Designing a minibinder against a DUF3168 domain-containing protein

The target is a DUF3168 domain-containing protein.

Target sequence: MVDIKQIYFDLGNAVKGICDKVYPRNRPKAVDTKIGSYIVVSLPYSIRNNEMNYDGSYNDYTTTIQIEVYVRDKASSANPNGFSPSEMDKKVKAVLERFPISTDNIIVTRPNVAIQADDGAGFSVTIIQGRLRTR

Starting minibinder sequence: GEEEYEFEEEFDMSMSEEDLYDEFMLAMMSFVFNFPGLNISFEEFRRAFREFIARGGTGRQRFVYRVRVPQ

In silico complex, binder last:
């Protein structure tokens, strides 16, 4: 059985250095005011204890992963809502450039920008999805 | 020279070992992800957890992890 913590570990290491912080699984309840950007690596779909067999004859595991990019809104006269599209674009580009994410344990391919939104709490969010397969 | 990194966290030893493993590993990941130049293997985290559990104790127990990296 795949150790889910190994997946979070590999995903987080693959994207560190792009934003101020990386968090596994869940966004933090509170974010230090010094942090202007962060990433959450998440597995939004269920992972069962039993093997998931796509074709019935292999013990391959595949799922969709998410890399959530958060950038703190910065209000200005030119952007009174605080969103900074150019900073978000830089962070998203940097994440996309890390694909394929390949380690001894996983490969993640086919990155796709799925959702861009405002979280209503001072950050803008871009959700990047990728397709994970275990080795 | 050397750079020293320190992680310190308290864990409730009344929790099941499975729940302790989850909390411990996620806390250590958050620590490592905060320092892009710090490369600690997943197996080192697992070894650290096994040593912490083997130490034993009751109630809230403090775990301290220090690593020095040549510069």
């Amino acid at each position: 059985m795949v150790d889910i913590k190994q997946i979070y570990f590999d995903l987080g290491n693959a994207v560190k250095g792009i934003c101020d912080k990386v968090y596994p699984r869940n966004r933090p309840k509170a974010v230090d005011t010094k942090i202007g950007s962060y990433i959450v690596v998440s597995l939004p779909y269920s992972i069962r204890n039993n093997e998931m067999n796509y074709d019935g004859s292999y013990n391959d595991y595949t799922t969709t992963i998410q890399i959530e990019v958060y950038v703190r809104d910065k209000a200005s006269s030119a952007n009174p809502n605080g969103f900074s599209p150019s900073e978000m674009d830089k962070k998203v580009k940097a994440v996309l450039e890390r694909f394929p994410i390949s380690t001894d344990n996983i490969i993640v391919t086919r990155p796709n920008v799925a959702i861009q939104a405002d979280d209503g709490a001072g950050f803008s969010v871009t959700i990047i999805q990728g397709r994970l397969r275990t080795r | 020279g050397e750079e020293e990194y320190e992680f310190e966290e308290e864990f409730d030893m009344s929790m099941s070992e499975e729940d302790l493993y989850d909390e411990f590993m996620l806390a250590m990941m958050s620590f490592v992800f905060n320092f892009p130049g710090l490369n600690i293997s997943f197996e080192e985290f697992r070894r650290a957890f096994r040593e912490f559990i083997a130490r034993g104790g009751t109630g809230r127990q403090r775990f301290v992890y220090r690593v020095r990296v040549p510069q």

Every structure and binding effect described here is predicted by computation rather than measured.

The first variant makes the binder substitutions F33G and F42L, and predicted affinity falls sharply against the starting design, our initial incumbent. F33, in the binder's first helix, lies against target F9, G12, N13, V22 and P24, while F42, in the second, meets target D3, K5, Q6 and F9. The variant cannot be placed reliably on the target. Glycine removes a broad nonpolar surface and tends to destabilize helices, so it is a likely cause, though not tested alone.

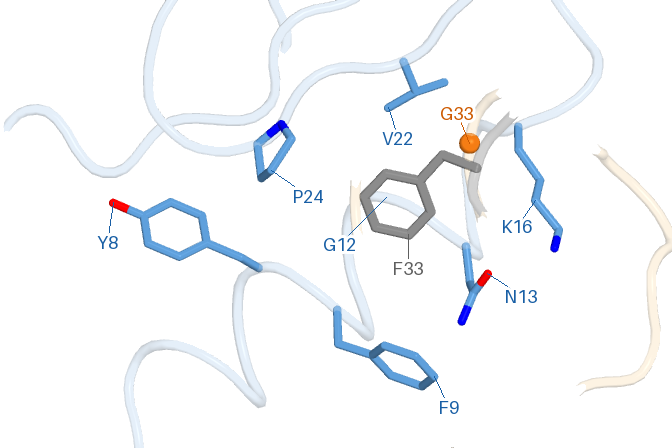
F33G laid onto the earlier pose near target F9, G12, N13, V22 and P24, with the old side chain gray, the new one orange and target residues blue. Only one of the repeated predictions is pictured each time, with dashes for its possible hydrogen bonds; only those that persist from model to model count as bonds in the text.

With I40V and S41D, the predicted effect is strongly negative, and the binding arrangement becomes uncertain. Both positions lie in the binder's loop and only graze target F9 in the incumbent. Such slight contacts do not explain the result.

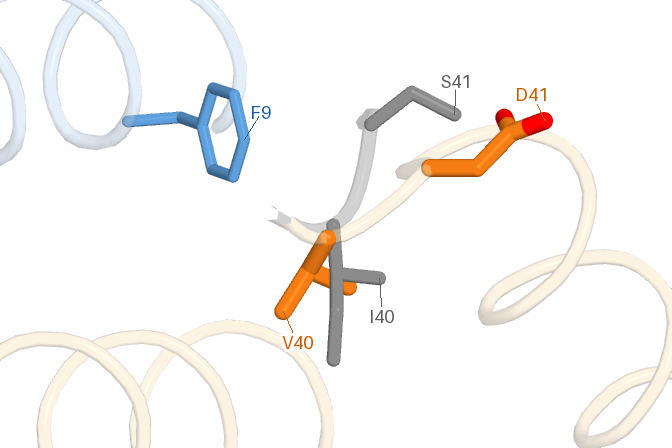
I40V and S41D laid onto the earlier pose, with target F9.

The pair F35N and R46M comes out far behind in the prediction. Binder F35, in the loop, hydrogen-bonds through its backbone to target K16, and R46, in the second helix, just reaches target D3. No dependable model of the new complex emerges. Asparagine could make the same backbone bond, so the loss of an aromatic ring or a positive charge may matter more.

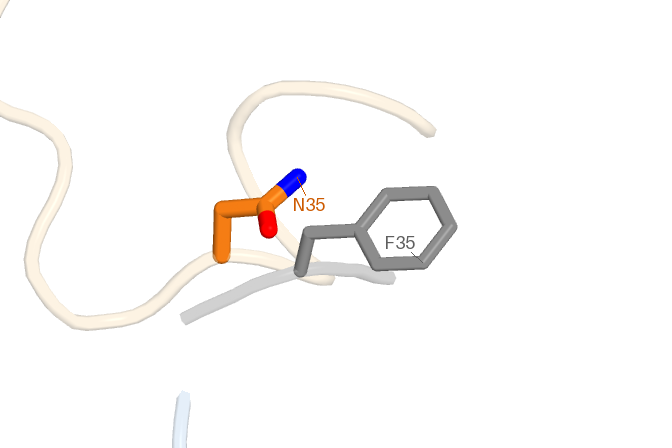
F35N, with no target residue close enough to be drawn.

F42M alone lowers predicted affinity. The methionine still meets target K5, Q6 and F9 but no longer D3. Elsewhere, binder Y21 loses its hydrogen bond to target D3, and binder V32 gains a backbone hydrogen bond to target K16. A flexible chain probably fills this site less well than a flat ring.

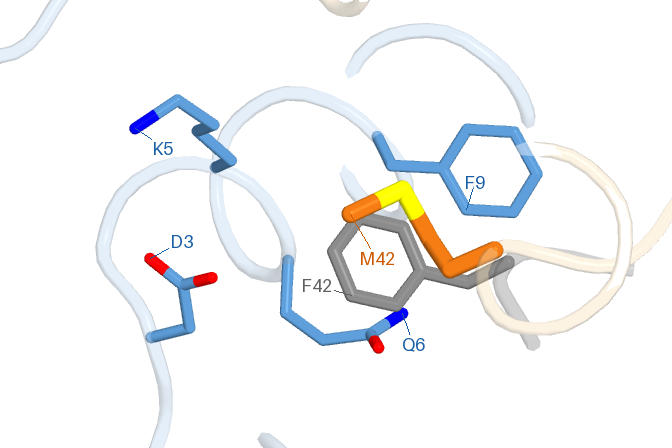
F42M with target D3, K5, Q6 and F9.

R46T is expected to hurt greatly, and leaves the binder's position on the target unresolved. The arginine's marginal contact with target D3 hardly accounts for this. Threonine drops a positive charge near that aspartate, and its branching close to the backbone suits helices poorly; either could contribute.

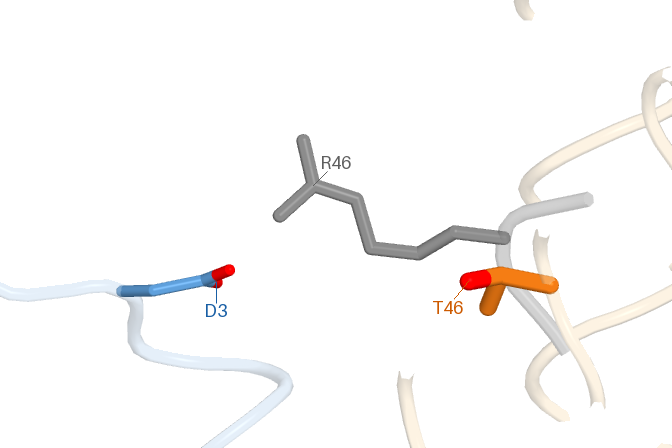
R46T with target D3.

For P36A with F42I, predicted affinity is much lower, and no trustworthy bound structure results. In the incumbent, the binder's loop proline rests against target G17, and F42 covers target D3, K5, Q6 and F9. Alanine may loosen the loop while isoleucine changes the shape of the nonpolar contact, but their effects cannot be separated.

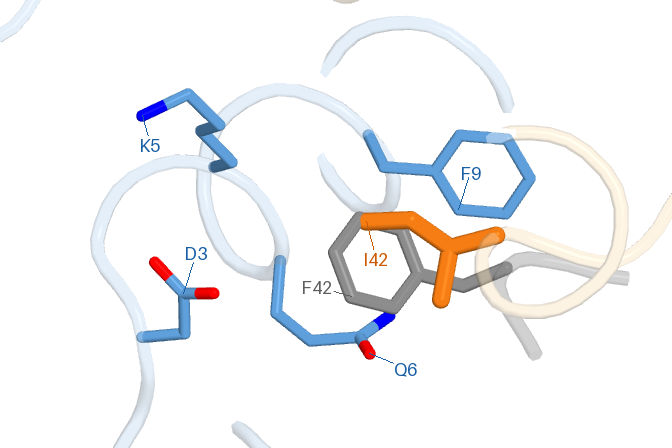
F42I with target D3, K5, Q6 and F9.

Next come L26F and R46K, and predicted affinity rises. In the binder's first helix, L26 meets target P24 and R25; phenylalanine keeps these contacts and extends to target K5 and Y8. The larger ring plausibly bridges the target's helix and the segment around P24. Binder K46 preserves the positive charge but makes no persistent contact with the target. Although the contacts point toward F26, the gain belongs to the pair, and both are carried forward in the new incumbent.

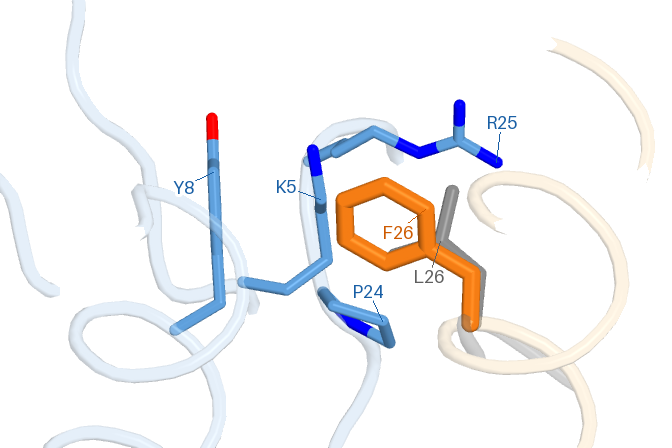
L26F with target K5, Y8, P24 and R25.

The predicted effect of F42V is negative. Valine retains target Q6 and F9 but gives up D3 and K5, which suggests it is too short for the site. Binder Y21 also loses its hydrogen bond to target D3, and binder D22 no longer rests against target K5. A new salt bridge from binder K46 to target D3 does not make up the difference.

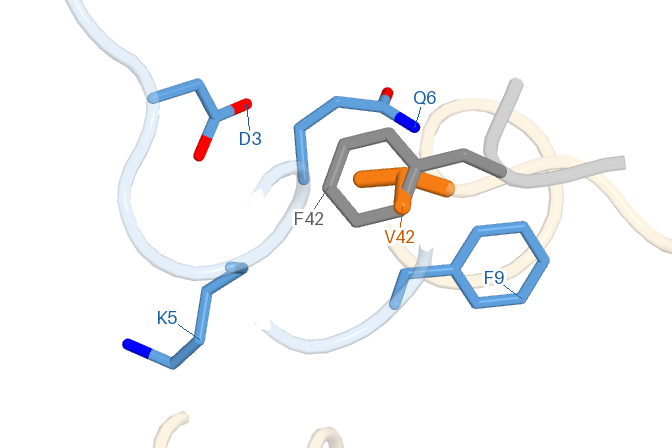
F42V with target D3, K5, Q6 and F9.

Combining P36I with F42Q sends predicted affinity steeply down, with no reliable placement of the binder. Its P36 now only brushes target K16, whereas F42 still covers target D3, K5, Q6 and F9. Putting a polar amide beside the target's F9 ring may be costly, as may removing the loop's proline.

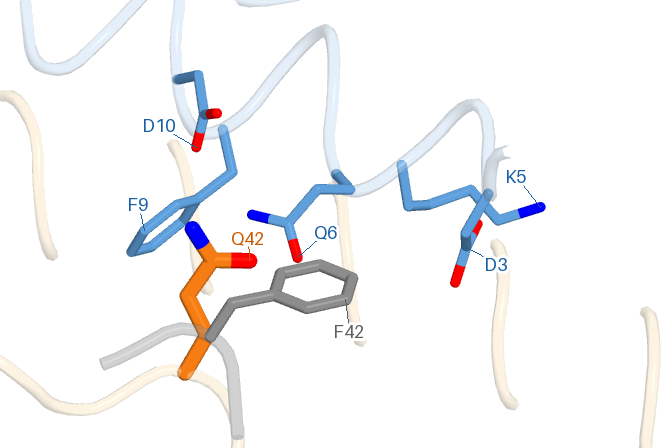
F42Q laid onto the earlier pose, with target D3, K5, Q6, F9 and D10.

F33R and N34Q together are expected to hurt badly. The incumbent sets binder F33 against target F9, G12, N13, V22 and P24, and its helical neighbor N34 against target K21. The variant's geometry is too uncertain to assign contacts. Burying a charge on this largely nonpolar patch is a plausible penalty, though glutamine may share the blame.

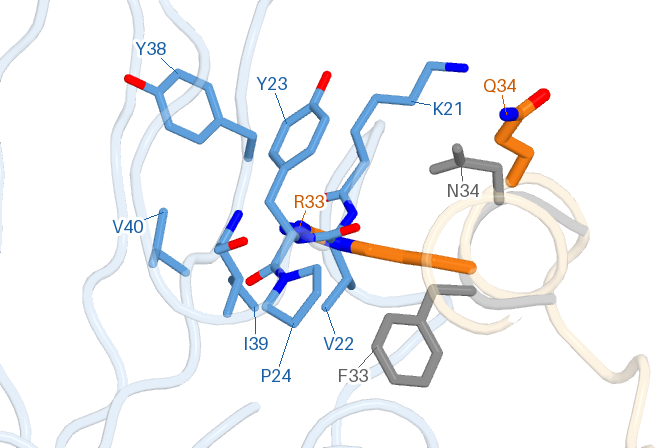
F33R and N34Q laid onto the earlier pose, with target residues including K21, V22, Y23 and P24.

The variant with S30E and F45I comes out ahead in the prediction. Binder S30, in the first helix, scarcely reaches target P24, while the longer glutamate lies against target Y23. In the second helix, isoleucine keeps the contact that F45 makes with target F9, so a ring is not essential there. The added reach to the target's strand may explain the gain, but neither substitution is isolated. Both join the incumbent.

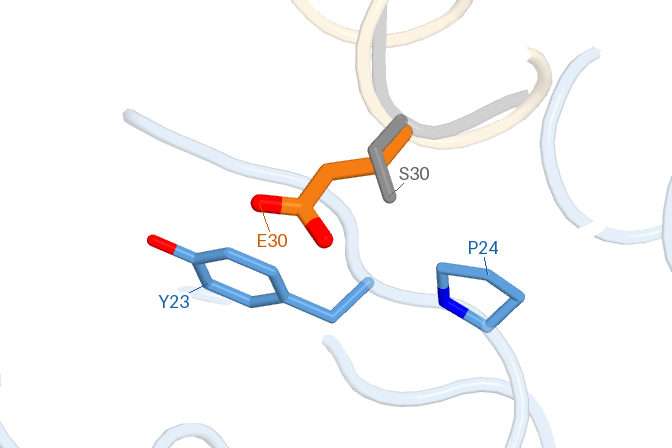
S30E with target Y23 and P24.

With E30L and L38W, predicted affinity is lower. Leucine still meets target Y23, and tryptophan in the binder's loop only skims target K16, as L38 does at this stage. Binder M29 loses contact with target P24. These small differences leave the cause unclear, but extra nonpolar bulk at the two positions together brings no benefit.

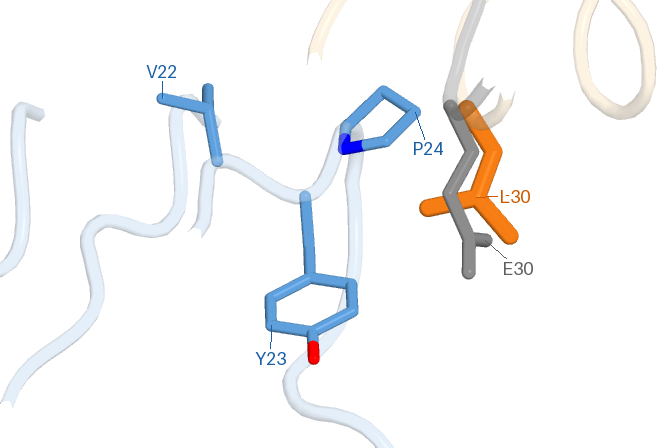
E30L with target V22, Y23 and P24.

M25I with F42L leaves predicted affinity about the same, so the incumbent stays. Isoleucine keeps the first helix's contact with target K5, and leucine meets target K5, Q6 and F9 but not D3. Binder Y21 loses its hydrogen bond to target D3, while binder K46 forms a salt bridge to that aspartate and binder V32 gains contact with target F9. Leucine is thus tolerated at 42 in this setting, which strengthens the suspicion that F33G drives the first variant's decline.

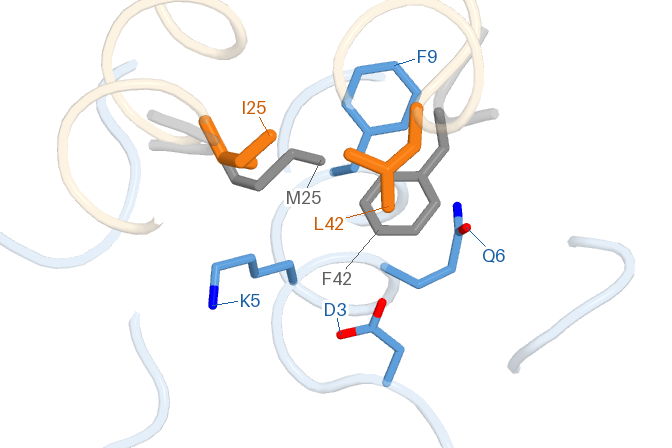
F42L and M25I with target D3, K5, Q6 and F9.

For N34Y with F42Q, the predicted effect is heavily negative. Binder N34 by now both touches target K21 and hydrogen-bonds to the backbone of target V22; tyrosine keeps only the former. Glutamine hydrogen-bonds to target Q6 and touches F9, but abandons D3 and K5. Binder Y21 loses its bond to target D3, while binder E30 and P36 gain contact with target P24 and G17, respectively. Both F42Q variants fare poorly, suggesting that a hydrogen bond cannot replace nonpolar coverage here, though each has a second substitution.

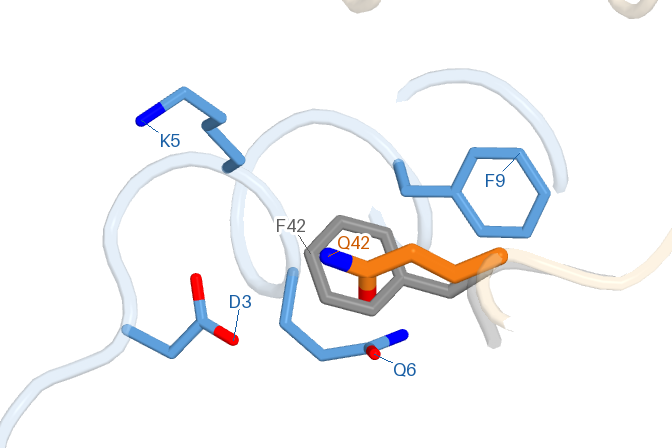
F42Q with target D3, K5, Q6 and F9.

F26Y with N34H makes no clear difference to predicted affinity, and neither is kept. Tyrosine preserves the ring's contacts with target K5, Y8, P24 and R25. Histidine trades the hydrogen bond to the target's V22 backbone for one to K21. Binder E30, V32 and F35 gain contacts with target P24, F9 and K16, respectively, while binder Y21 loses its bond to target D3 and binder M29 leaves target P24. Those two losses, seen in earlier variants, therefore need not bring a net penalty.

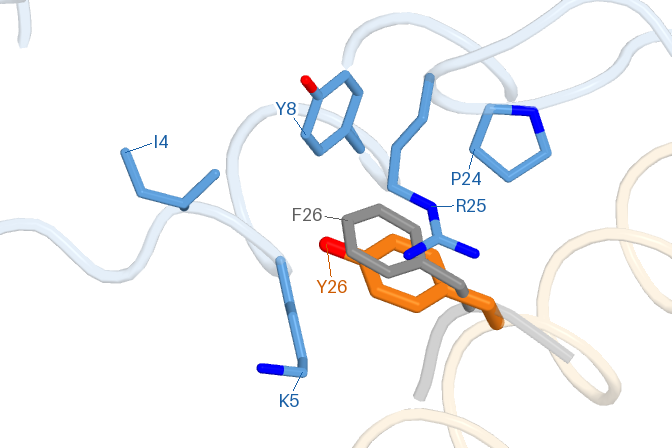
F26Y with target I4, K5, Y8, P24 and R25.

Predicted affinity falls a long way with V32A and F33T. Binder V32 has a backbone hydrogen bond to target K16, whereas alanine only grazes target K16 and F9. Threonine keeps just G12 from the target patch that F33 covers, and binder M29 loses target P24. Every variant replacing F33 has fallen far behind, which suggests that its ring anchors the interface, although it is never changed alone.

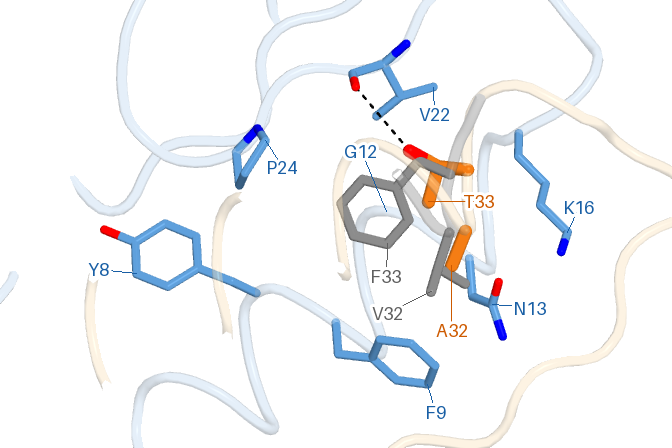
F33T and V32A with target residues including F9, G12, N13, K16, V22 and P24.

L38V is expected to help, and becomes the incumbent. Leucine and valine alike make only glancing contact with target K16, so the contacts do not explain the gain. The smaller side chain may suit the binder's loop conformation better, which would also fit the setback in the variant carrying L38W.

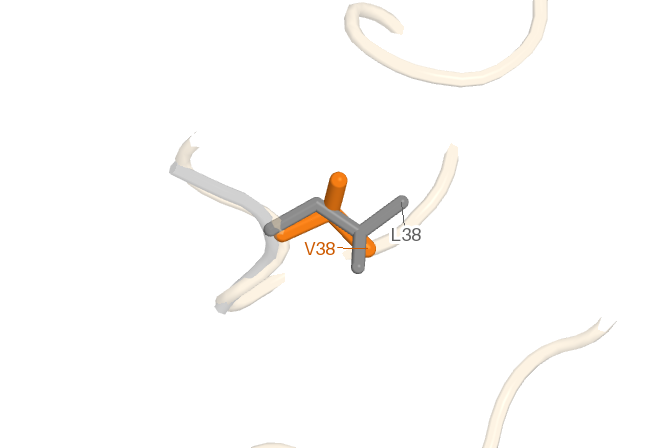
L38V, with no target residue close enough to be drawn.

This design is the best overall. It carries L26F, S30E, L38V, F45I and R46K, has a confidently modelled interface, and comes out far ahead of the start in the prediction.

Final sequence: GEEEYEFEEEFDMSMSEEDLYDEFMFAMMEFVFNFPGVNISFEEIKRAFREFIARGGTGRQRFVYRVRVPQ

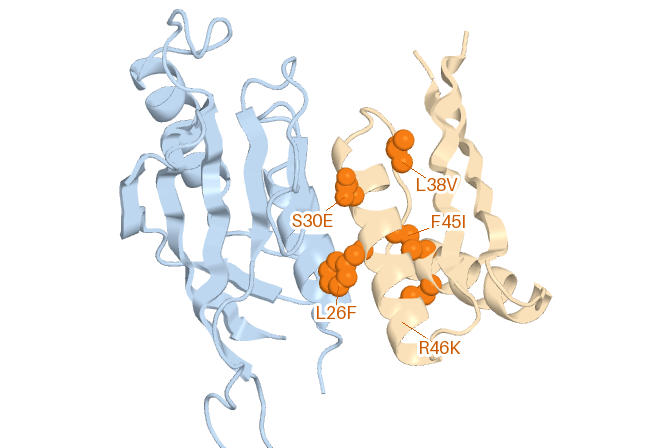
The final complex, with the target pale blue, the binder pale orange and side chains that differ from the start as orange spheres.

The predictions favor a binder that covers the target's helical face around K5, Y8 and F9 and the adjacent strand from K21 to P24 with mostly nonpolar side chains. Phenylalanine at binder 33 spans both, supported by M29 and an aromatic ring at 26, where tyrosine also appears acceptable. Binder 42 favors phenylalanine against target D3, K5, Q6 and F9; leucine is tolerated alongside M25I, while methionine and valine are expected to hurt. Aliphatic residues suffice at binder 25, 32 and 45.

Around this core, the favored design has polar partners: binder Y21 for target D3, D22 for target K5, E30 against target Y23, and N34 for target K21 and the V22 backbone. The predictions also favor valine at binder 38 and a long, positive side chain at 46, despite little direct contact. They argue against small or charged residues at 33, short or polar ones at 42, and threonine at 46, and they suggest caution at binder loop positions 35, 36, 40 and 41, where every variant tried, always with paired substitutions, loses a well-defined fit to the target.